Client: A phenylalanine sits on a strand of my target, a DUF1344 domain-containing protein from Hyphomicrobiales. I'm interested in nanobodies against the surrounding site.

The target is: MKRLILSVLASLTMAAGAQAATLINKGEAAVTVVVTEDGQKNEVTAGAAETVQFCVAGCFVTLPNGERQALTGTETVEISGDSVLIR

The starting nanobody is: QVQLQESGGGLVQAGGSLRLSCAASGTSFIPDINGWYRQAPGKQREWVAGIIGGIKMDYADFVKGRFTISRDNAKNTVFLQMNSLKPEDTAVYYCNRDELGVDGIHEPWGKGTQVTVSS

Here is the predicted structure of the unmutated complex.
């Protein structure tokens, strides 16, 4: 019998043992950033007022305005319209 | 706060090489996240390469295979090795450190270092 893949929500919480960066969209429109992690490009989308985690082991992020930012995986990225704060 | 000084630019013929340096001072308590950027006259500044923790690197497609970013683990200094230079690489090159600002504003850009590639 093959094991189920229902580790899906565990992967959302896997940052508990290792820190992950957090994307907080404080704006009213969905935002999408392109994340390059370990040579793989993925899109991460946060809807209005949504918070998502990403970048577990460090990554490069292309922000919606095309700006590139490197993250170690401990940062909080707040996007509010055209404003970006990385803390 | 971190202050950045770019150096190593100059005039070089196409096909040549240069090595840029970005010296940072300030704190010794965190690994630096560093990037190289460039700006040609009349163009917007563009990202060239980045390094995380001295071991994770990424490059813009237009320099991939020709440029190498690295970090000296003892000197808090980041390098950009630029090989197979083309006239299109002519620009002022800037480095930036990870600077977490309250308003999302990075530290002001330095003066940069001019790279001129002649044909």

Consultant: That is the target's Phe60, numbering each chain sequentially, with no antibody scheme. All structures and binding effects here are computed, not measured, and may be mistaken. Replacements are in the nanobody, and each mutant is compared with the baseline, the best design so far.

Client: Does Gly50→Ser improve binding?

Consultant: No, predicted binding gets worse. This adds a small polar side chain in CDR2, but neither design docks reliably, so contacts can't say why.

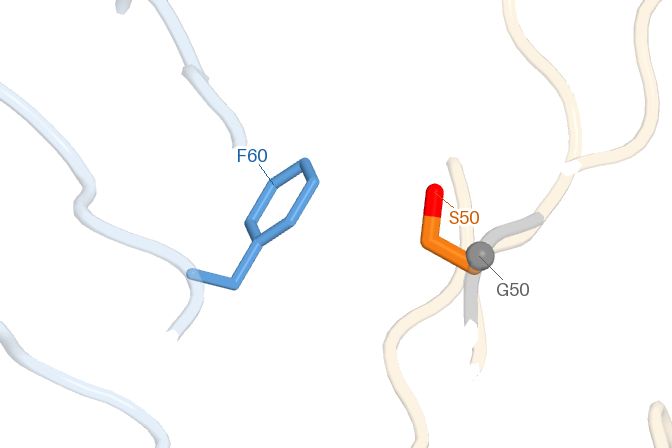
Gly50→Ser near target Phe60, with the designs superposed, the old residue gray, the new one orange and the target blue. Throughout, dashed lines are the polar contacts of just the one model drawn; the description keeps to bonds found in a majority of the models.

Client: True or false: Ile52→Val + Val102→Trp would favor binding.

Consultant: False; the pair is predicted to disfavor it. A CDR2 side chain shrinks and a CDR3 one grows, and without a credible pose neither can be blamed.

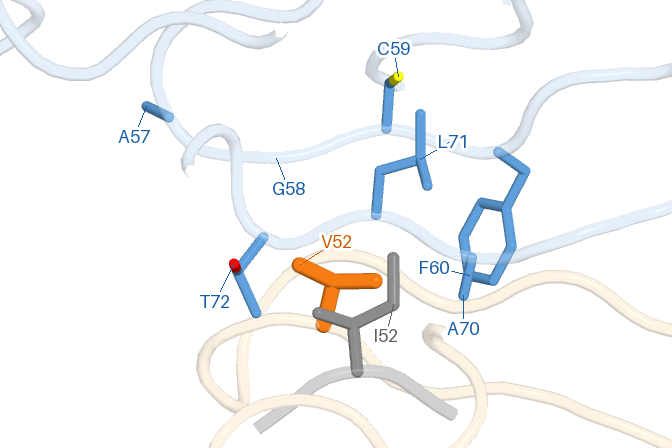
Ile52→Val, with target Cys59, Phe60 and Ala70.

Client: Describe the predicted consequence of Lys56→Ala.

Consultant: Decline. CDR2 loses a long, positively charged side chain, though the placement remains too uncertain to identify a lost partner.

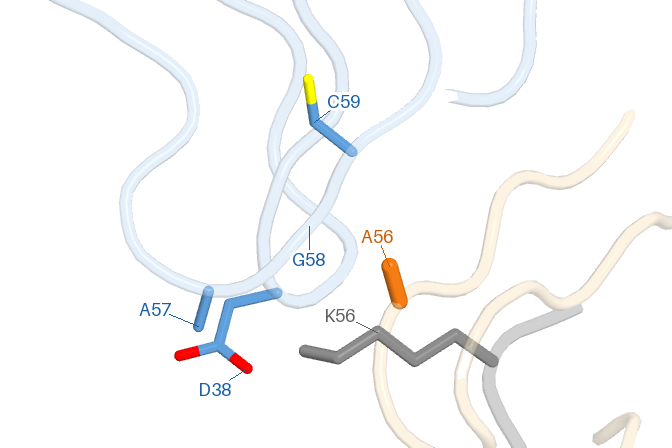
Lys56→Ala, with target Asp38, Ala57 and Gly58.

Client: Can Glu99→Asn + Leu100→Arg be regarded as beneficial?

Consultant: No, it is predicted to be inconsequential. CDR3 becomes more positive, yet docking stays unresolved. The starting design remains the baseline.

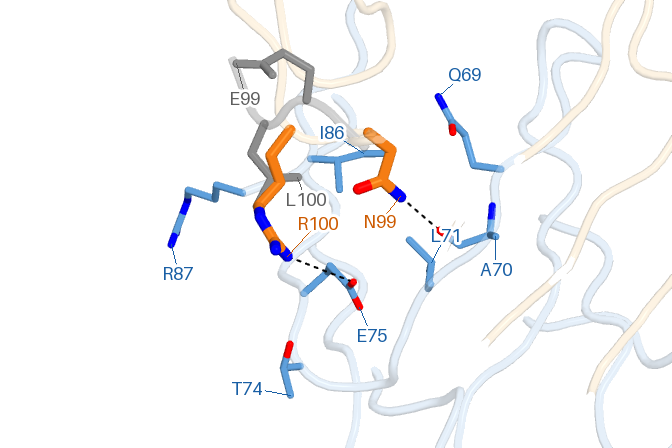
Glu99→Asn + Leu100→Arg, with target Gln69, Ala70 and Glu75.

Client: Suppose I introduce Asp98→Met + Glu99→Asn. What happens?

Consultant: Predicted binding increases, and a credible pose emerges. In CDR3, Met98 lies against the target's Phe60, Arg68, Gln69 and Ala70, while Asn99 grazes Gln69, Ala70 and Glu75. A flexible, nonpolar methionine plausibly suits that aromatic neighborhood better than a charged aspartate, but the two replacements share the credit. Both enter the baseline.

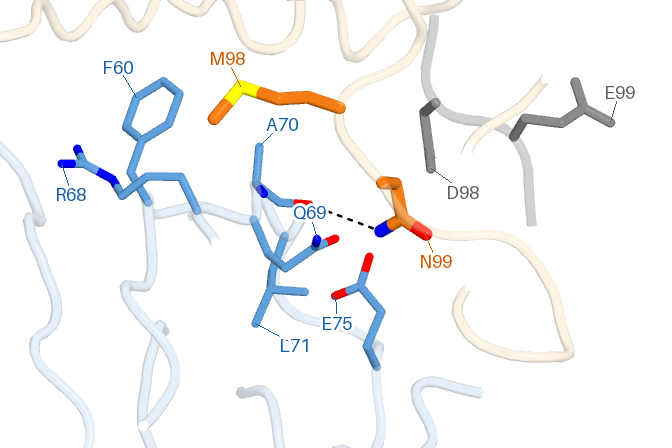
Asp98→Met + Glu99→Asn, superposed, with target Phe60, Arg68, Gln69 and Ala70.

Client: Does Ile51→Tyr + Gly101→Asn improve binding?

Consultant: No, predicted binding is far worse, and the pose becomes unreliable. In the baseline, CDR2's Ile51 only brushes target Phe60, and CDR3's Gly101 only brushes target Ile86. Extra bulk might distort either loop, but such light contacts don't settle it.

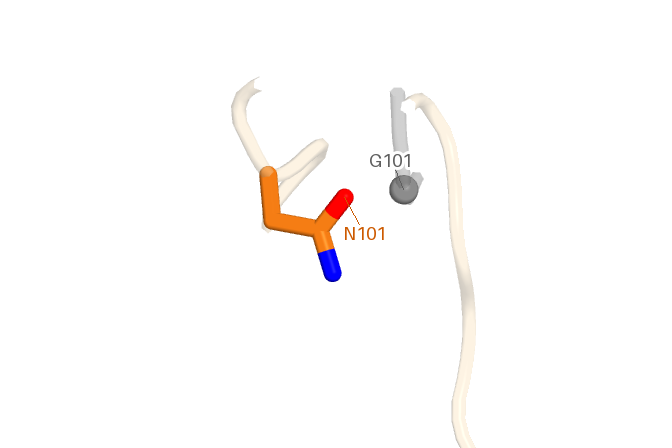
Gly101→Asn, superposed, with no target residue near enough to draw.

Client: True or false: Gly50→Arg would favor binding.

Consultant: False; it is expected to disfavor binding strongly. Gly50 just reaches the target's Phe60, and with arginine there the complex has no dependable arrangement. A long, charged side chain may simply not fit.

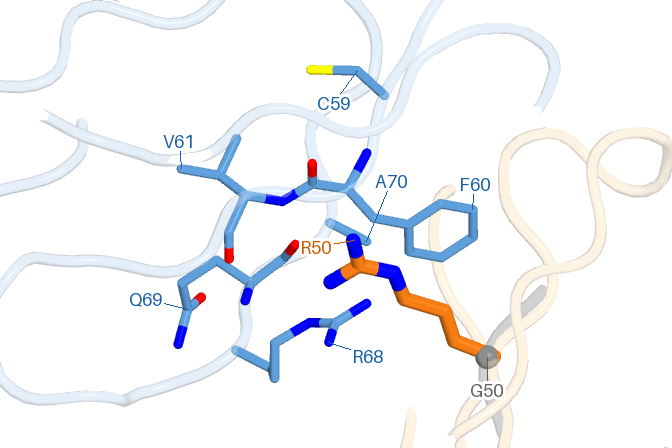
Gly50→Arg, superposed, with target Phe60, Arg68 and Ala70.

Client: A verdict on the predicted effect of Gly50→Gln?

Consultant: Decline, and a steep one. The light touch on target Phe60 again gives way to uncertain docking. Glutamine is neutral, so charge alone can't be the problem. With serine also unfavorable, I infer that this spot has little room for a side chain.

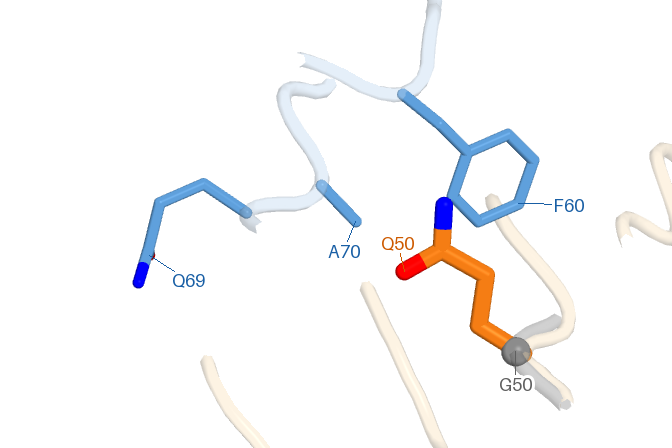
Gly50→Gln, superposed, with target Phe60, Gln69 and Ala70.

Client: Can Leu100→Arg alone be regarded as beneficial?

Consultant: Yes, it is predicted to be beneficial, and it joins the baseline. The contacts don't explain the gain. In CDR3, Leu100 rests on target Gln69 and makes a backbone hydrogen bond to it, whereas Arg100 hardly reaches it. The nanobody's His106 also loses its hydrogen bond to target Glu67.

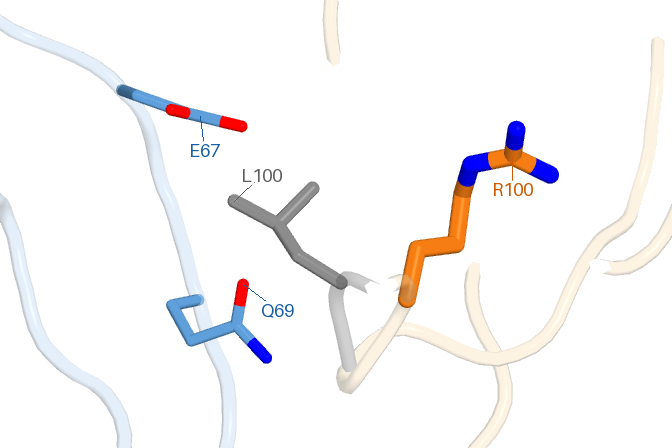
Leu100→Arg, with target Glu67 and Gln69.

Client: What happens if I introduce Met98→Leu?

Consultant: Predicted binding decreases. Leucine keeps this CDR3 position against the target's Phe60 and Ala70 but loses Arg68 and Gln69. Being hydrophobic is apparently not enough; methionine's longer, unbranched chain probably covers the patch better.

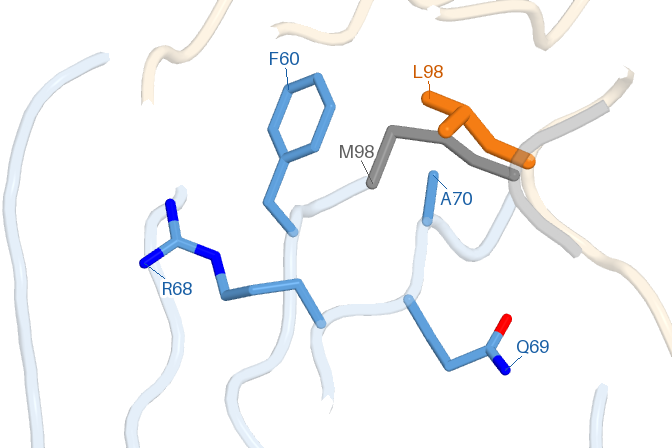
Met98→Leu, with target Phe60, Arg68, Gln69 and Ala70.

Client: Does Ile33→Val + Gly50→Ser improve binding?

Consultant: No, predicted binding is much worse, with no trustworthy pose. CDR1's Ile33 sits against target Ala70, Leu71 and Thr72, and valine would offer less surface there. But serine also occupies the apparently tight spot beside target Phe60, so valine's own effect is unknown.

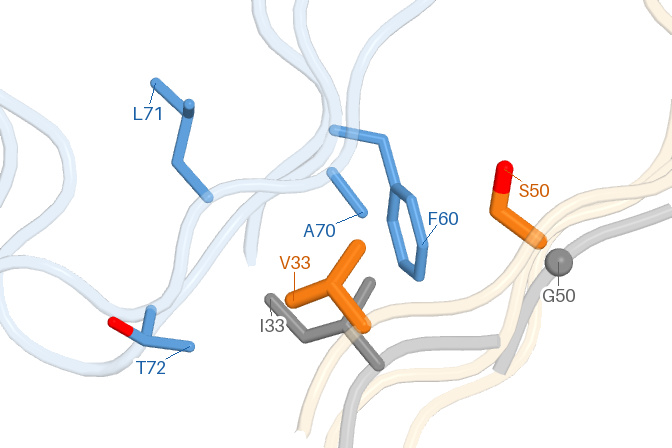
Ile33→Val + Gly50→Ser, with target Phe60, Ala70, Leu71 and Thr72.

Client: True or false: Asp58→Ile would favor binding.

Consultant: False; it is predicted to disfavor binding sharply. CDR2's Asp58 leans on target Phe60 and forms a salt bridge with target Arg68. Isoleucine can't pair with that charge, which may be why the mutant finds no convincing pose.

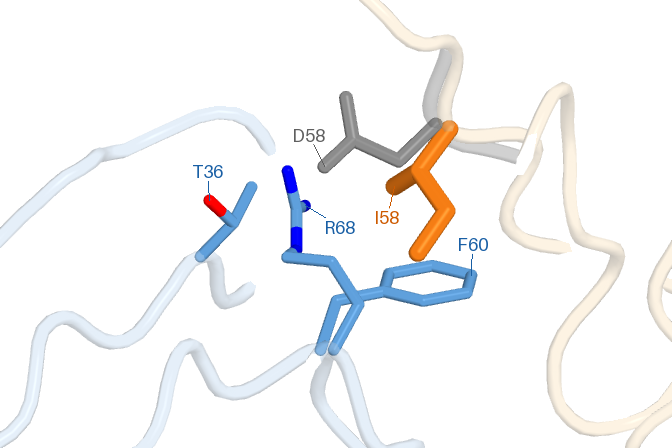
Asp58→Ile, superposed, with target Thr36, Phe60 and Arg68.

Client: What is predicted for Ile52→His + Arg100→Gly?

Consultant: Decline, a large one, and the docking loses definition. Ile52 nestles against the target's Cys59, Phe60 and Ala70, a nonpolar patch that may suit histidine poorly. Arg100 only skims target Gln69, but glycine could loosen CDR3. Either replacement might be responsible.

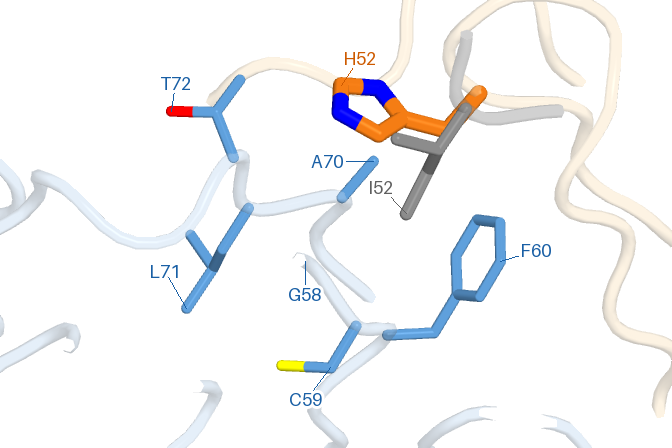
Ile52→His, with target Cys59, Phe60 and Ala70.

Client: Can Asp58→Glu be regarded as beneficial?

Consultant: No, it is predicted to be detrimental, though less so than isoleucine. Glutamate contacts target Thr36 and Phe60 but loses the salt bridge to Arg68. The nanobody's Lys56 also loses its hydrogen bond to the backbone of target Ala57. The charge is unchanged, so aspartate's shorter reach seems to matter too.

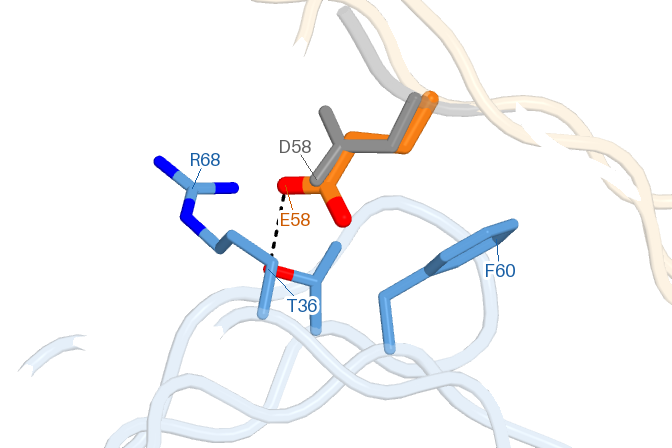
Asp58→Glu, with target Thr36, Phe60 and Arg68.

Client: And if I introduce Val102→Tyr?

Consultant: Predicted binding increases greatly, making this the new baseline. Valine at this CDR3 position contacts only target Ile86. Tyrosine spreads across Leu63, Gln69, Val84 and Ile86, hydrogen-bonds to Asn65 and Glu67, and pairs backbone to backbone with Ile86. A ring with a hydroxyl seems well matched to a nonpolar patch with a polar rim.

Elsewhere, the nanobody's Lys56 gains contact with target Gly58, while its Asn99 meets target Ile86 and hydrogen-bonds to the backbone of Ala70.

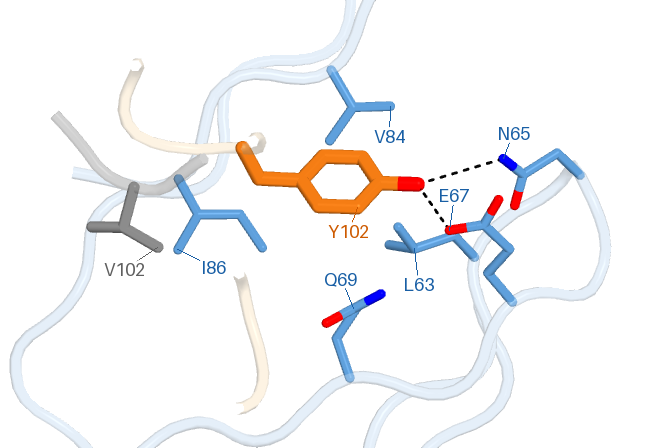
Val102→Tyr, superposed, with target Leu63, Asn65, Glu67, Val84 and Ile86.

Client: Does Gly50→Ser + Tyr102→Val improve binding?

Consultant: No, predicted binding is far worse, and no reliable pose remains. Valine can't reproduce tyrosine's broad coverage or side-chain hydrogen bonds. Yet earlier baselines dock with Val102, so serine beside target Phe60 probably contributes as well.

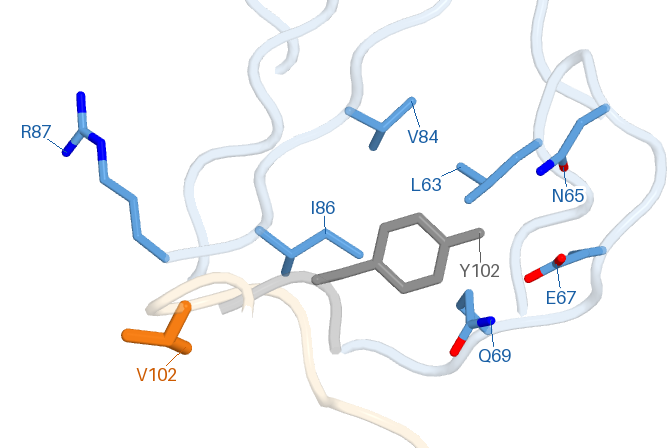
Tyr102→Val, superposed, with target Leu63, Asn65, Glu67 and Ile86.

Client: Which design comes out best overall?

Consultant: The one carrying Asp98→Met + Glu99→Asn + Leu100→Arg + Val102→Tyr, all in CDR3. Its predicted binding is far better than the starting design's, though confidence in the interface is only moderate.

Its sequence is: QVQLQESGGGLVQAGGSLRLSCAASGTSFIPDINGWYRQAPGKQREWVAGIIGGIKMDYADFVKGRFTISRDNAKNTVFLQMNSLKPEDTAVYYCNRMNRGYDGIHEPWGKGTQVTVSS

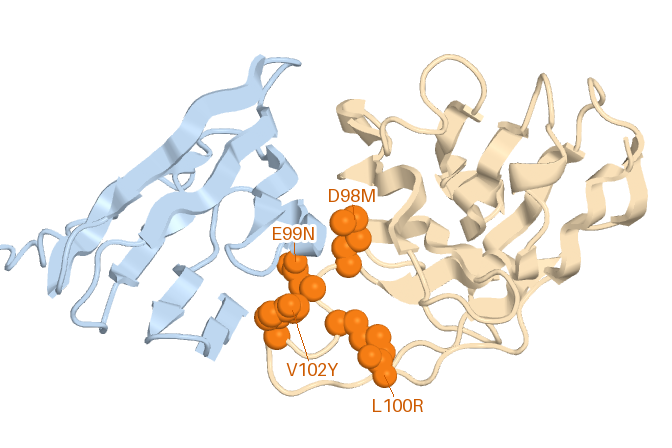
The whole final complex, with the target pale blue, the nanobody pale orange and the side chains changed from the start as orange spheres.

Client: So what does this target want from a binder?

Consultant: The predictions favor nonpolar cover over the target's Phe60 and Ala70. The nanobody supplies it with a long, flexible Met98 and a branched Ile52, helped by Ile33 on Ala70. They also favor tyrosine at nanobody position 102, with a ring for the target's Leu63, Val84 and Ile86 and hydrogen bonds for Asn65 and Glu67.

Around these, the modelled interface pairs opposite charges: the nanobody's short, acidic Asp58 with target Arg68, and its Lys56 with target Asp38. Framework Trp47 also lies against Arg68, and Asn99 hydrogen-bonds to target Gln69 and Ala70. Arginine is preferred over leucine at position 100, for reasons the contacts leave open.

The predictions argue against crowding position 50, where glycine beats serine, glutamine and arginine. They also disfavor lengthening or neutralizing Asp58, trimming Lys56 to alanine, and trading Met98 for the shorter, branched leucine.